Client: The target is malonyl-[acyl-carrier protein] O-methyltransferase from Parabacteroides, possibly just one domain of it.

Target sequence: MEVIEQERIRRRFSQAVNTYDDHADAQKRICAHLVQLLTAYTSSHFRRVLEIGCGSGGFTRLLKQECQIEEWVLNDLCETWQSAIEELFPSATPLFLAGDAERLAFPGTFDLIASASALQWMKDLPRFLHKLSSTLSPGGMLAFNTFTPDNLHEIKELTGEGLTYPTAGQLREWLSTYFRIVHEEEGNIALTFRHPLEVLRHLKYTGVTANASCVWTRGKQERFCRDYQERFPSADGGVTLTYRPLYILVVKR

Starting minibinder: MTEKEKLEKKFYELFKELKKELKENGKVDKKILYEFKDVFYALADNYKGYDKQHDAYDALMDEIEAN

Here is the predicted structure of the unmutated complex.
């Protein structure tokens, strides 16, 4: 697996600042489900939350809407999100920490750490989970999603590119060292697109495949589109793209 | 006119209409947008020499998605 450069990751997420998406997308569904799980398993009242990988604030907005949270610390790799995040807090500016969550020192402890679709980017997830356990107050909760190894299988089968995800079993083993597992759930979000070029545009604007290894020639793109239409047709005459989120709620031991 | 030339003509007609709608309204009619996309996909799926249309398509899609 090629090591993902911080600069490529930063550039991809910065490009999303100006994107408007009126389509229901996988990320919106994932964030809504993760908040739904939080409200099902907790009082929905938290004194101090750390959100890792907050982006434009889509998950942040849902947390604000569905939970009572007294103090916010928000992290994202890209500092360009700070103004968008601060607009969500008109009365009291939260602490925004730009930078690599694996390297930052987070101030104090938290009774909730929440992260939507961000932990899959960590270089050393087991070590990072240990850090998060140390960052939680006693009895604190970590709530996040990642993805299973068959996430975006259409892309991986046609290009060989994609992130390497741990199996649910491996992730459970890593988590059990520091946490008691409250909920573990695998989802299946099948999107349909009219044409493979729309899949490519979707991937560009969501940033989910930041580790593309080469520049595409027109001929390579044409073969991709032809093969995609042959192998992954949707029932409505388009093509499919399949997300496999893995939702996890755990409590510090 | 060849079928390719008919598609190219239709591409630029719809492109101009979408640019006008975006400038005037800040958004586009989805029916026109889908027709534009289908015309482009037909060019991309069936013909060579559409690099200019592809560049224009990408730029317009980027502009629409930014609004």

Consultant: All the structures and binding changes here are a computational model's predictions, not measurements.

Client: How does the binder replacement G49->I change affinity for the target?

Consultant: It is predicted to lower it sharply. The binder's G49 sits in a loop with no steady target contact, and with isoleucine the model finds no reliable binding position. Contacts don't explain this, but the loop may need a backbone shape that glycine adopts easily.

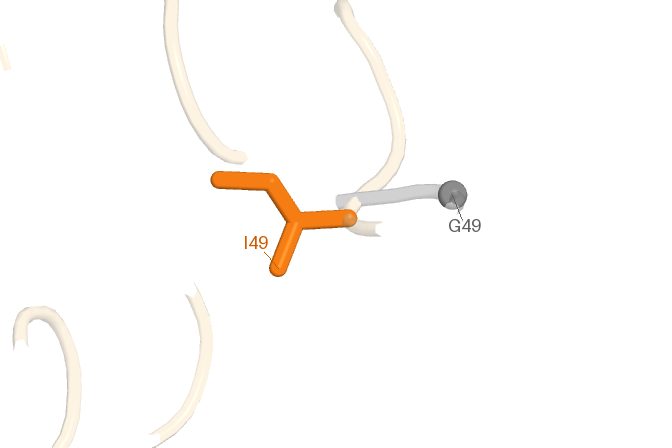
G49->I on the earlier pose, with old side chains gray, new ones orange and target residues blue, though none is near enough to appear here. Each close-up shows one of several predicted models, with close polar atoms joined by dashes; the text counts only contacts that most of the models share.

Client: Does the E65->V candidate bind less well than the working design, still our starting sequence?

Consultant: Yes, it is predicted to bind less well. E65, in the binder's third helix, forms a salt bridge with target R201 and rests against target Y205. Valine cannot pair with arginine's charge, which may be why the candidate's placement becomes uncertain.

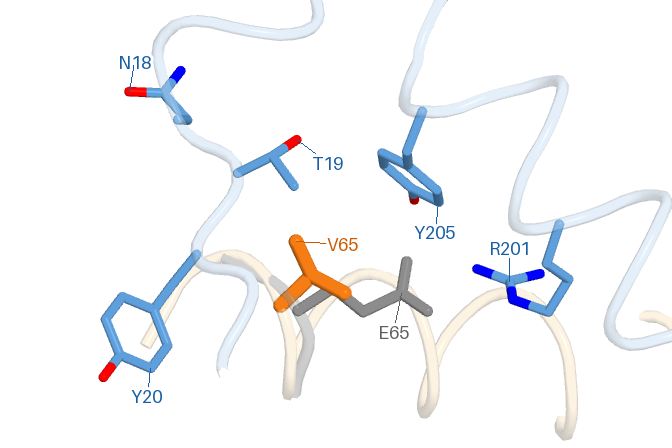
E65->V on the earlier pose, with target N18, T19, Y20, R201 and Y205.

Client: If the M61->G candidate were made, would it lose grip?

Consultant: Yes, its predicted grip loosens greatly. M61, also in the third helix, lies against target R201, and with glycine no convincing complex emerges. Glycine offers no side chain for packing and may also destabilize the helix.

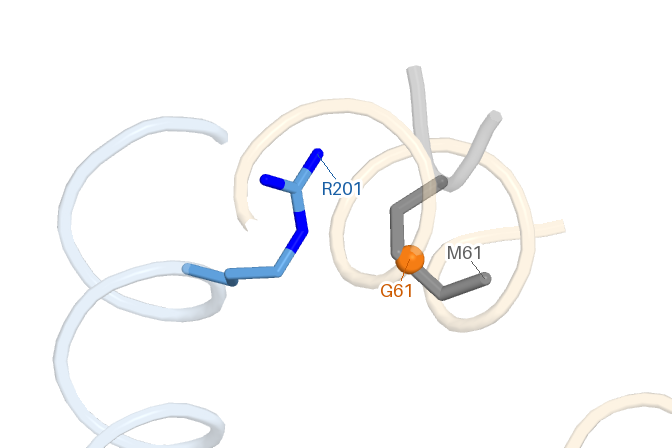
M61->G on the earlier pose, with target R201.

Client: Does D58->E help or hurt?

Consultant: It helps, in the model. Both acids form a salt bridge from the third helix to target R201, but the binder shifts position. Glutamate's extra reach may suit that arrangement, though the contacts alone don't explain the gain. E58 joins the working design.

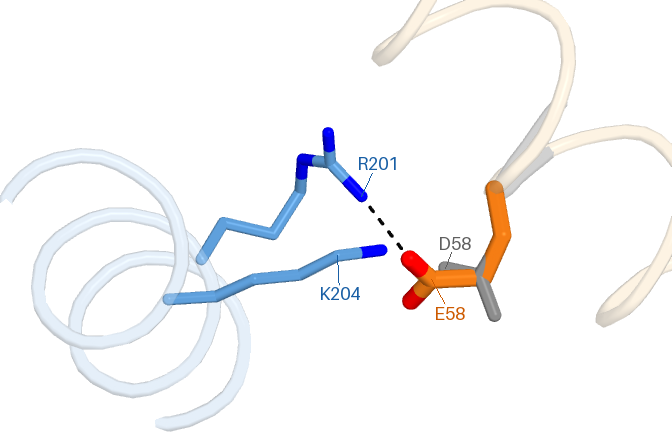
D58->E with the old binder laid onto the new pose, showing target R201 and K204.

Client: Does the A44->Y candidate bind more tightly than the working design?

Consultant: Yes, it is predicted to bind more tightly. Alanine, in the second helix, only grazes target L197. Tyrosine packs against target H195, L197, E222 and C225, and hydrogen-bonds to Q221 and to the backbones of Q221 and E222.

The binder shifts, and its Y50 and Y57 lose their packing on target R218 and R201, respectively. Filling underused space with a ring that can also hydrogen-bond apparently outweighs those losses. Y44 is carried forward.

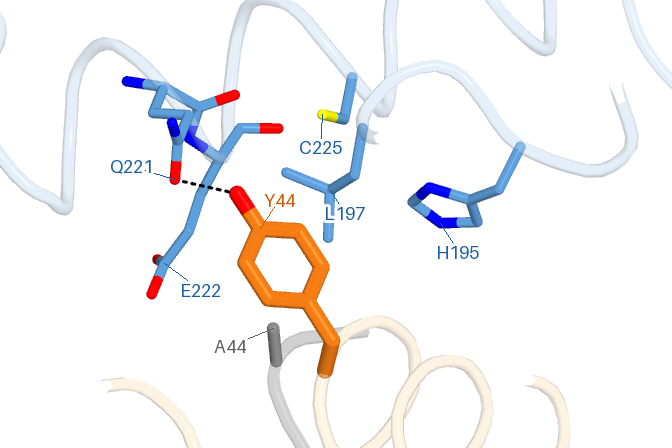
A44->Y with target H195, L197, Q221, E222 and C225.

Client: What does K48->D do to affinity?

Consultant: It probably lowers it. The binder's loop lysine just brushes target E222 at this stage, while aspartate makes no lasting contact, and binder Y44 loses a hydrogen bond to target Q221. A negative charge near E222 may be unfavorable. K48 stays.

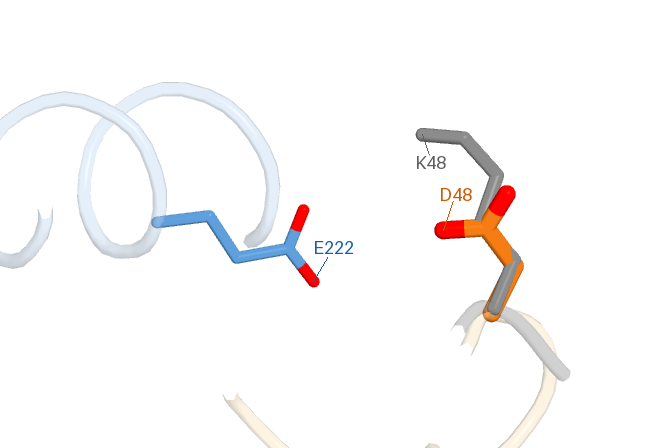
K48->D with target E222.

Client: Does D45->E bind less well than the working design?

Consultant: Yes, far less well by prediction. D45, in the second helix, packs against target H195 and hydrogen-bonds to both H195 and Q229. Glutamate keeps the H195 contacts but loses Q229. The charge is unchanged, so the fit seems to depend on side-chain length.

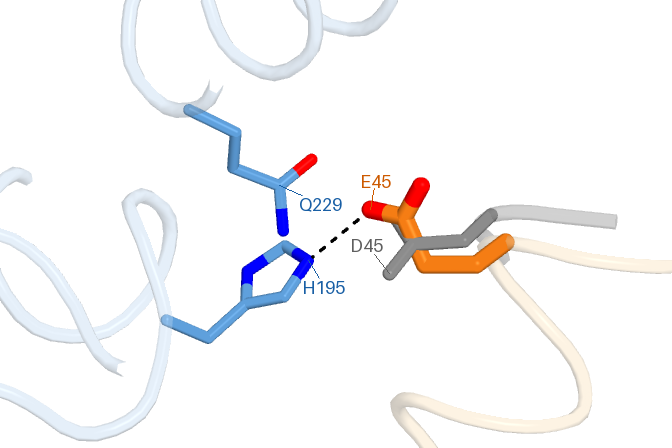
D45->E with target H195 and Q229.

Client: Would a D45->Q candidate lose grip?

Consultant: Yes, a great deal in the model. The arrangement that holds D45 against target H195 and Q229 gives way to no dependable placement. Glutamine shares glutamate's extra length and also drops the charge, consistent with a site that favors the short acid.

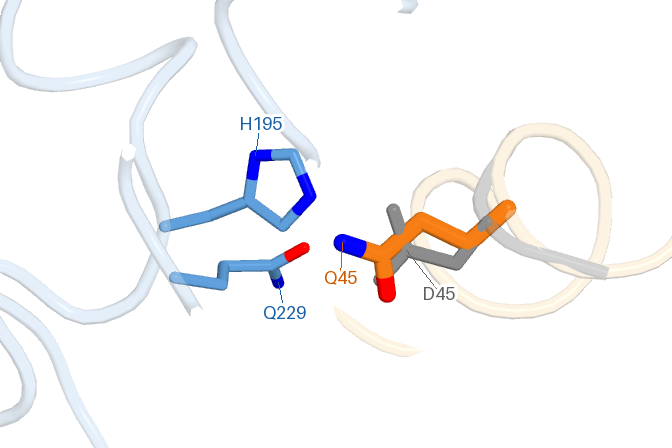
D45->Q on the earlier pose, with target H195 and Q229.

Client: Is M61->R helpful or harmful?

Consultant: It is predicted to be very harmful. Methionine lies against target R201, whereas the arginine candidate cannot be placed with confidence. A positive charge here may repel R201 and compete for the binder's surrounding acids.

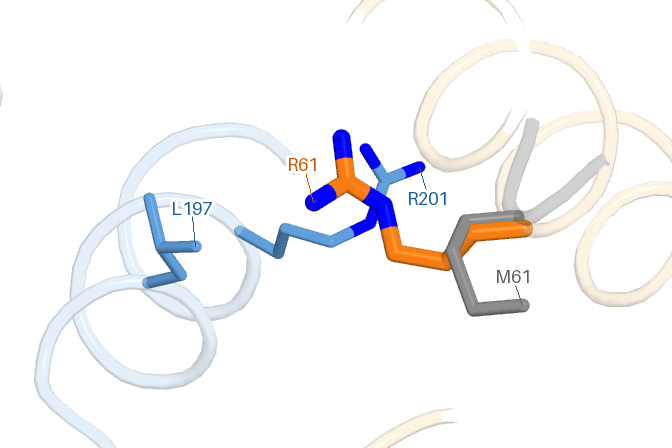
M61->R on the earlier pose, with target L197 and R201.

Client: Does Y41->T bind more tightly than the working design?

Consultant: No, predicted binding is much weaker. Y41, in the second helix, spans target H195, L197 and E198 and hydrogen-bonds to E198. Threonine touches only H195, and the binder moves. It has a hydroxyl too, but seemingly lacks the reach and broad surface of the ring.

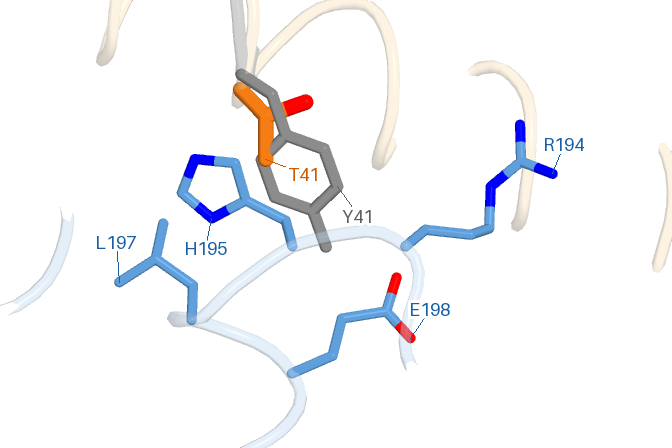
Y41->T with target R194, H195, L197 and E198.

Client: How does D62->F affect affinity?

Consultant: It is expected to lower it greatly. From the third helix, D62 forms salt bridges with target R201 and K204 and a hydrogen bond with Y205. Phenylalanine can make none of these bonds, which plausibly explains why no reliable complex appears.

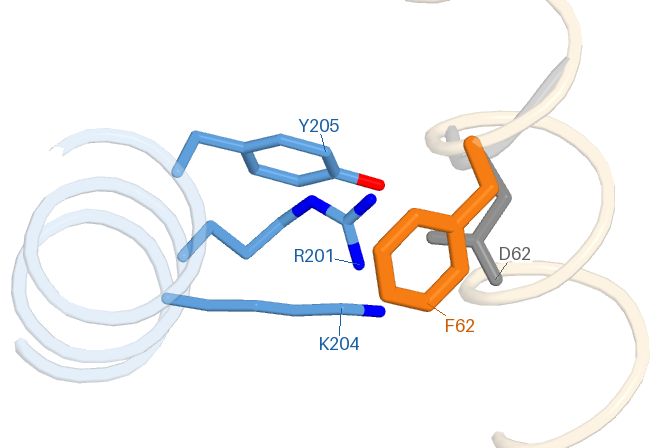
D62->F on the earlier pose, with target R201, K204 and Y205.

Client: Does H54->W bind less well than the working design?

Consultant: No, it is predicted to bind better. Histidine, in the third helix, packs on target R218 and hydrogen-bonds to R218 and Q221. Tryptophan gives up those bonds but lies against both R218 and L197.

Binder Y50 also regains its packing on R218, while binder D55 and D62 lose their salt bridges to target R218 and K204, respectively. Broader aromatic packing seems to be worth more than the lost polar contacts. W54 enters the working design.

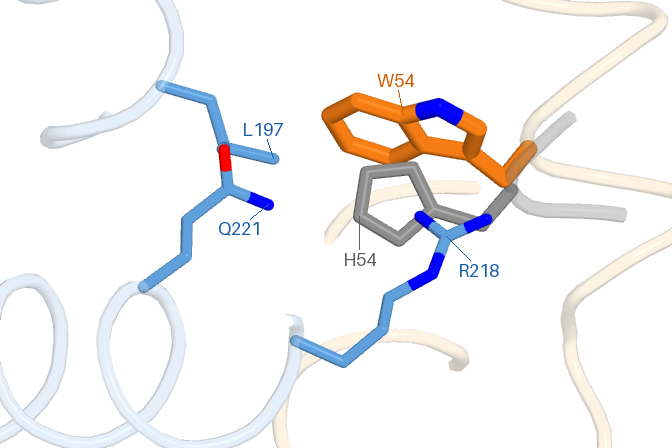
H54->W with target L197, R218 and Q221.

Client: Would going back with E58->D loosen the grip?

Consultant: No, the predicted grip stays about the same. Either acid pairs with target R201, the binder shifts, and its D62 recovers the salt bridge to target K204. Glutamate's earlier advantage may have depended on the surroundings before Y44 and W54 arrived. E58 is retained.

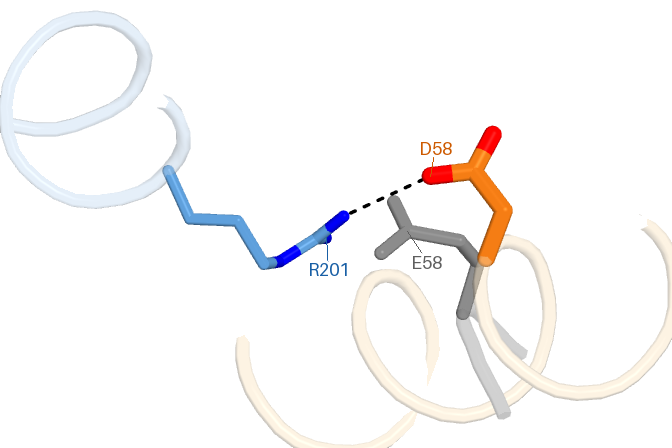
E58->D with target R201.

Client: Does M61->N help or hurt?

Consultant: Neither, according to the model. Asparagine packs against target R201 as methionine does. Taken with glycine and arginine, this suggests the position needs a side chain that can lie beside R201 without a positive charge, though not necessarily a hydrophobic one. M61 remains.

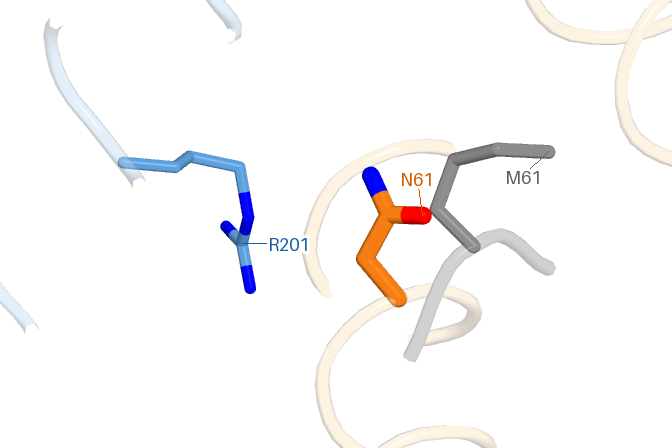
M61->N with target R201.

Client: Does W54->Y bind more tightly than the working design?

Consultant: No, about as tightly in the prediction. Tyrosine keeps the packing on target R218 and trades L197 for packing and a hydrogen bond with Q221. As the binder shifts, its D55 and D62 regain salt bridges to target R218 and K204, while its K48 loses one with target E222. These exchanges appear to balance, so either large ring serves. W54 stays.

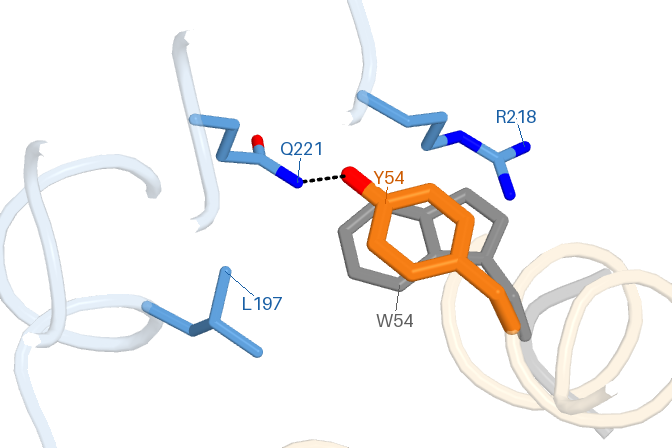
W54->Y with target L197, R218 and Q221.

Client: How does D45->P change affinity?

Consultant: Predicted affinity falls steeply, and the binder has no clear position on the target. Proline cannot make aspartate's hydrogen bonds to target H195 and Q229, and it may distort the second helix as well.

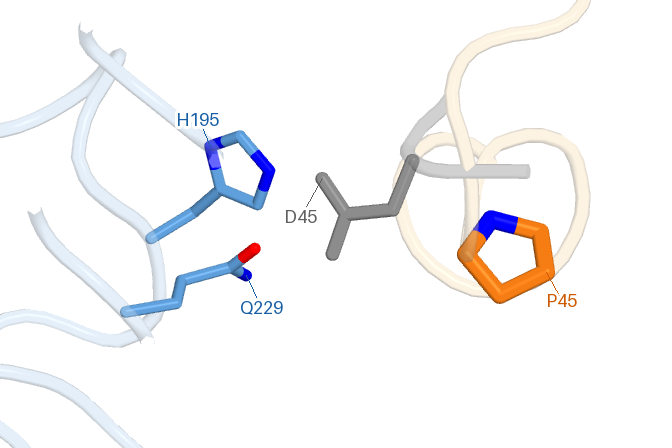
D45->P on the earlier pose, with target H195 and Q229.

Client: Does Y41->S bind less well than the working design?

Consultant: Yes, it is expected to bind less well. Like threonine, serine keeps only target H195, losing tyrosine's contacts with L197 and E198. The binder shifts, its K37 gains packing on target E198, and its D62 pairs with target K204, but these apparently cannot make up for the ring. Y41 stays.

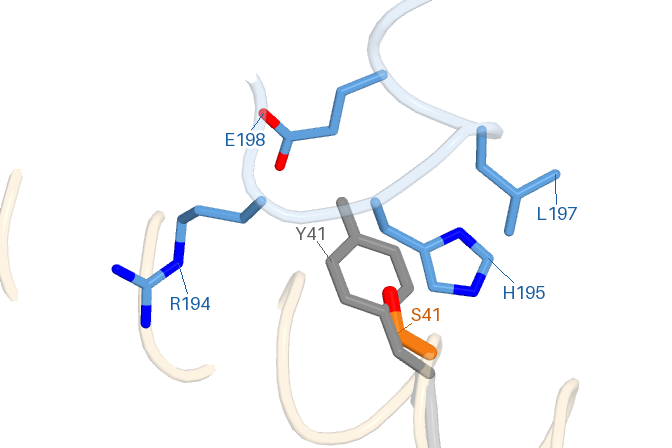
Y41->S with target R194, H195, L197 and E198.

Client: Which design comes out best overall?

Consultant: The one carrying D58->E, A44->Y and H54->W. It is predicted to bind far better than the start, with a confidently modelled interface.

Its sequence: MTEKEKLEKKFYELFKELKKELKENGKVDKKILYEFKDVFYALYDNYKGYDKQWDAYEALMDEIEAN

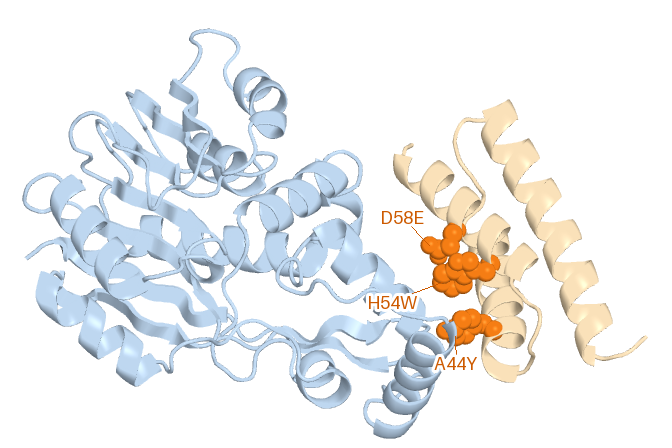
The whole final complex, with the target pale blue, the binder pale orange and the side chains that differ from the start as orange spheres.

Client: What does this target want from a binder?

Consultant: The predictions favor aromatic packing bordered by matched charges. On the binder's second helix, tyrosines at 41 and 44 cover target H195 and L197 and hydrogen-bond toward E198 and Q221, while the short acid D45 engages H195 and Q229. On the third helix, they favor tryptophan or tyrosine at 54 against target R218, and acids at 58, 62 and 65 around target R201, with methionine or asparagine at 61.

In the loop, they favor keeping G49, and K48 near target E222. Binder K37, D38 and D51 also form salt bridges with target E198, R194 and R218, respectively, although no candidate tests them.

The predictions argue against small side chains at 41 or 44, longer ones or proline at 45, an acid at 48, isoleucine at 49, glycine or a positive charge at 61, and hydrophobic replacements for the acids at 62 and 65.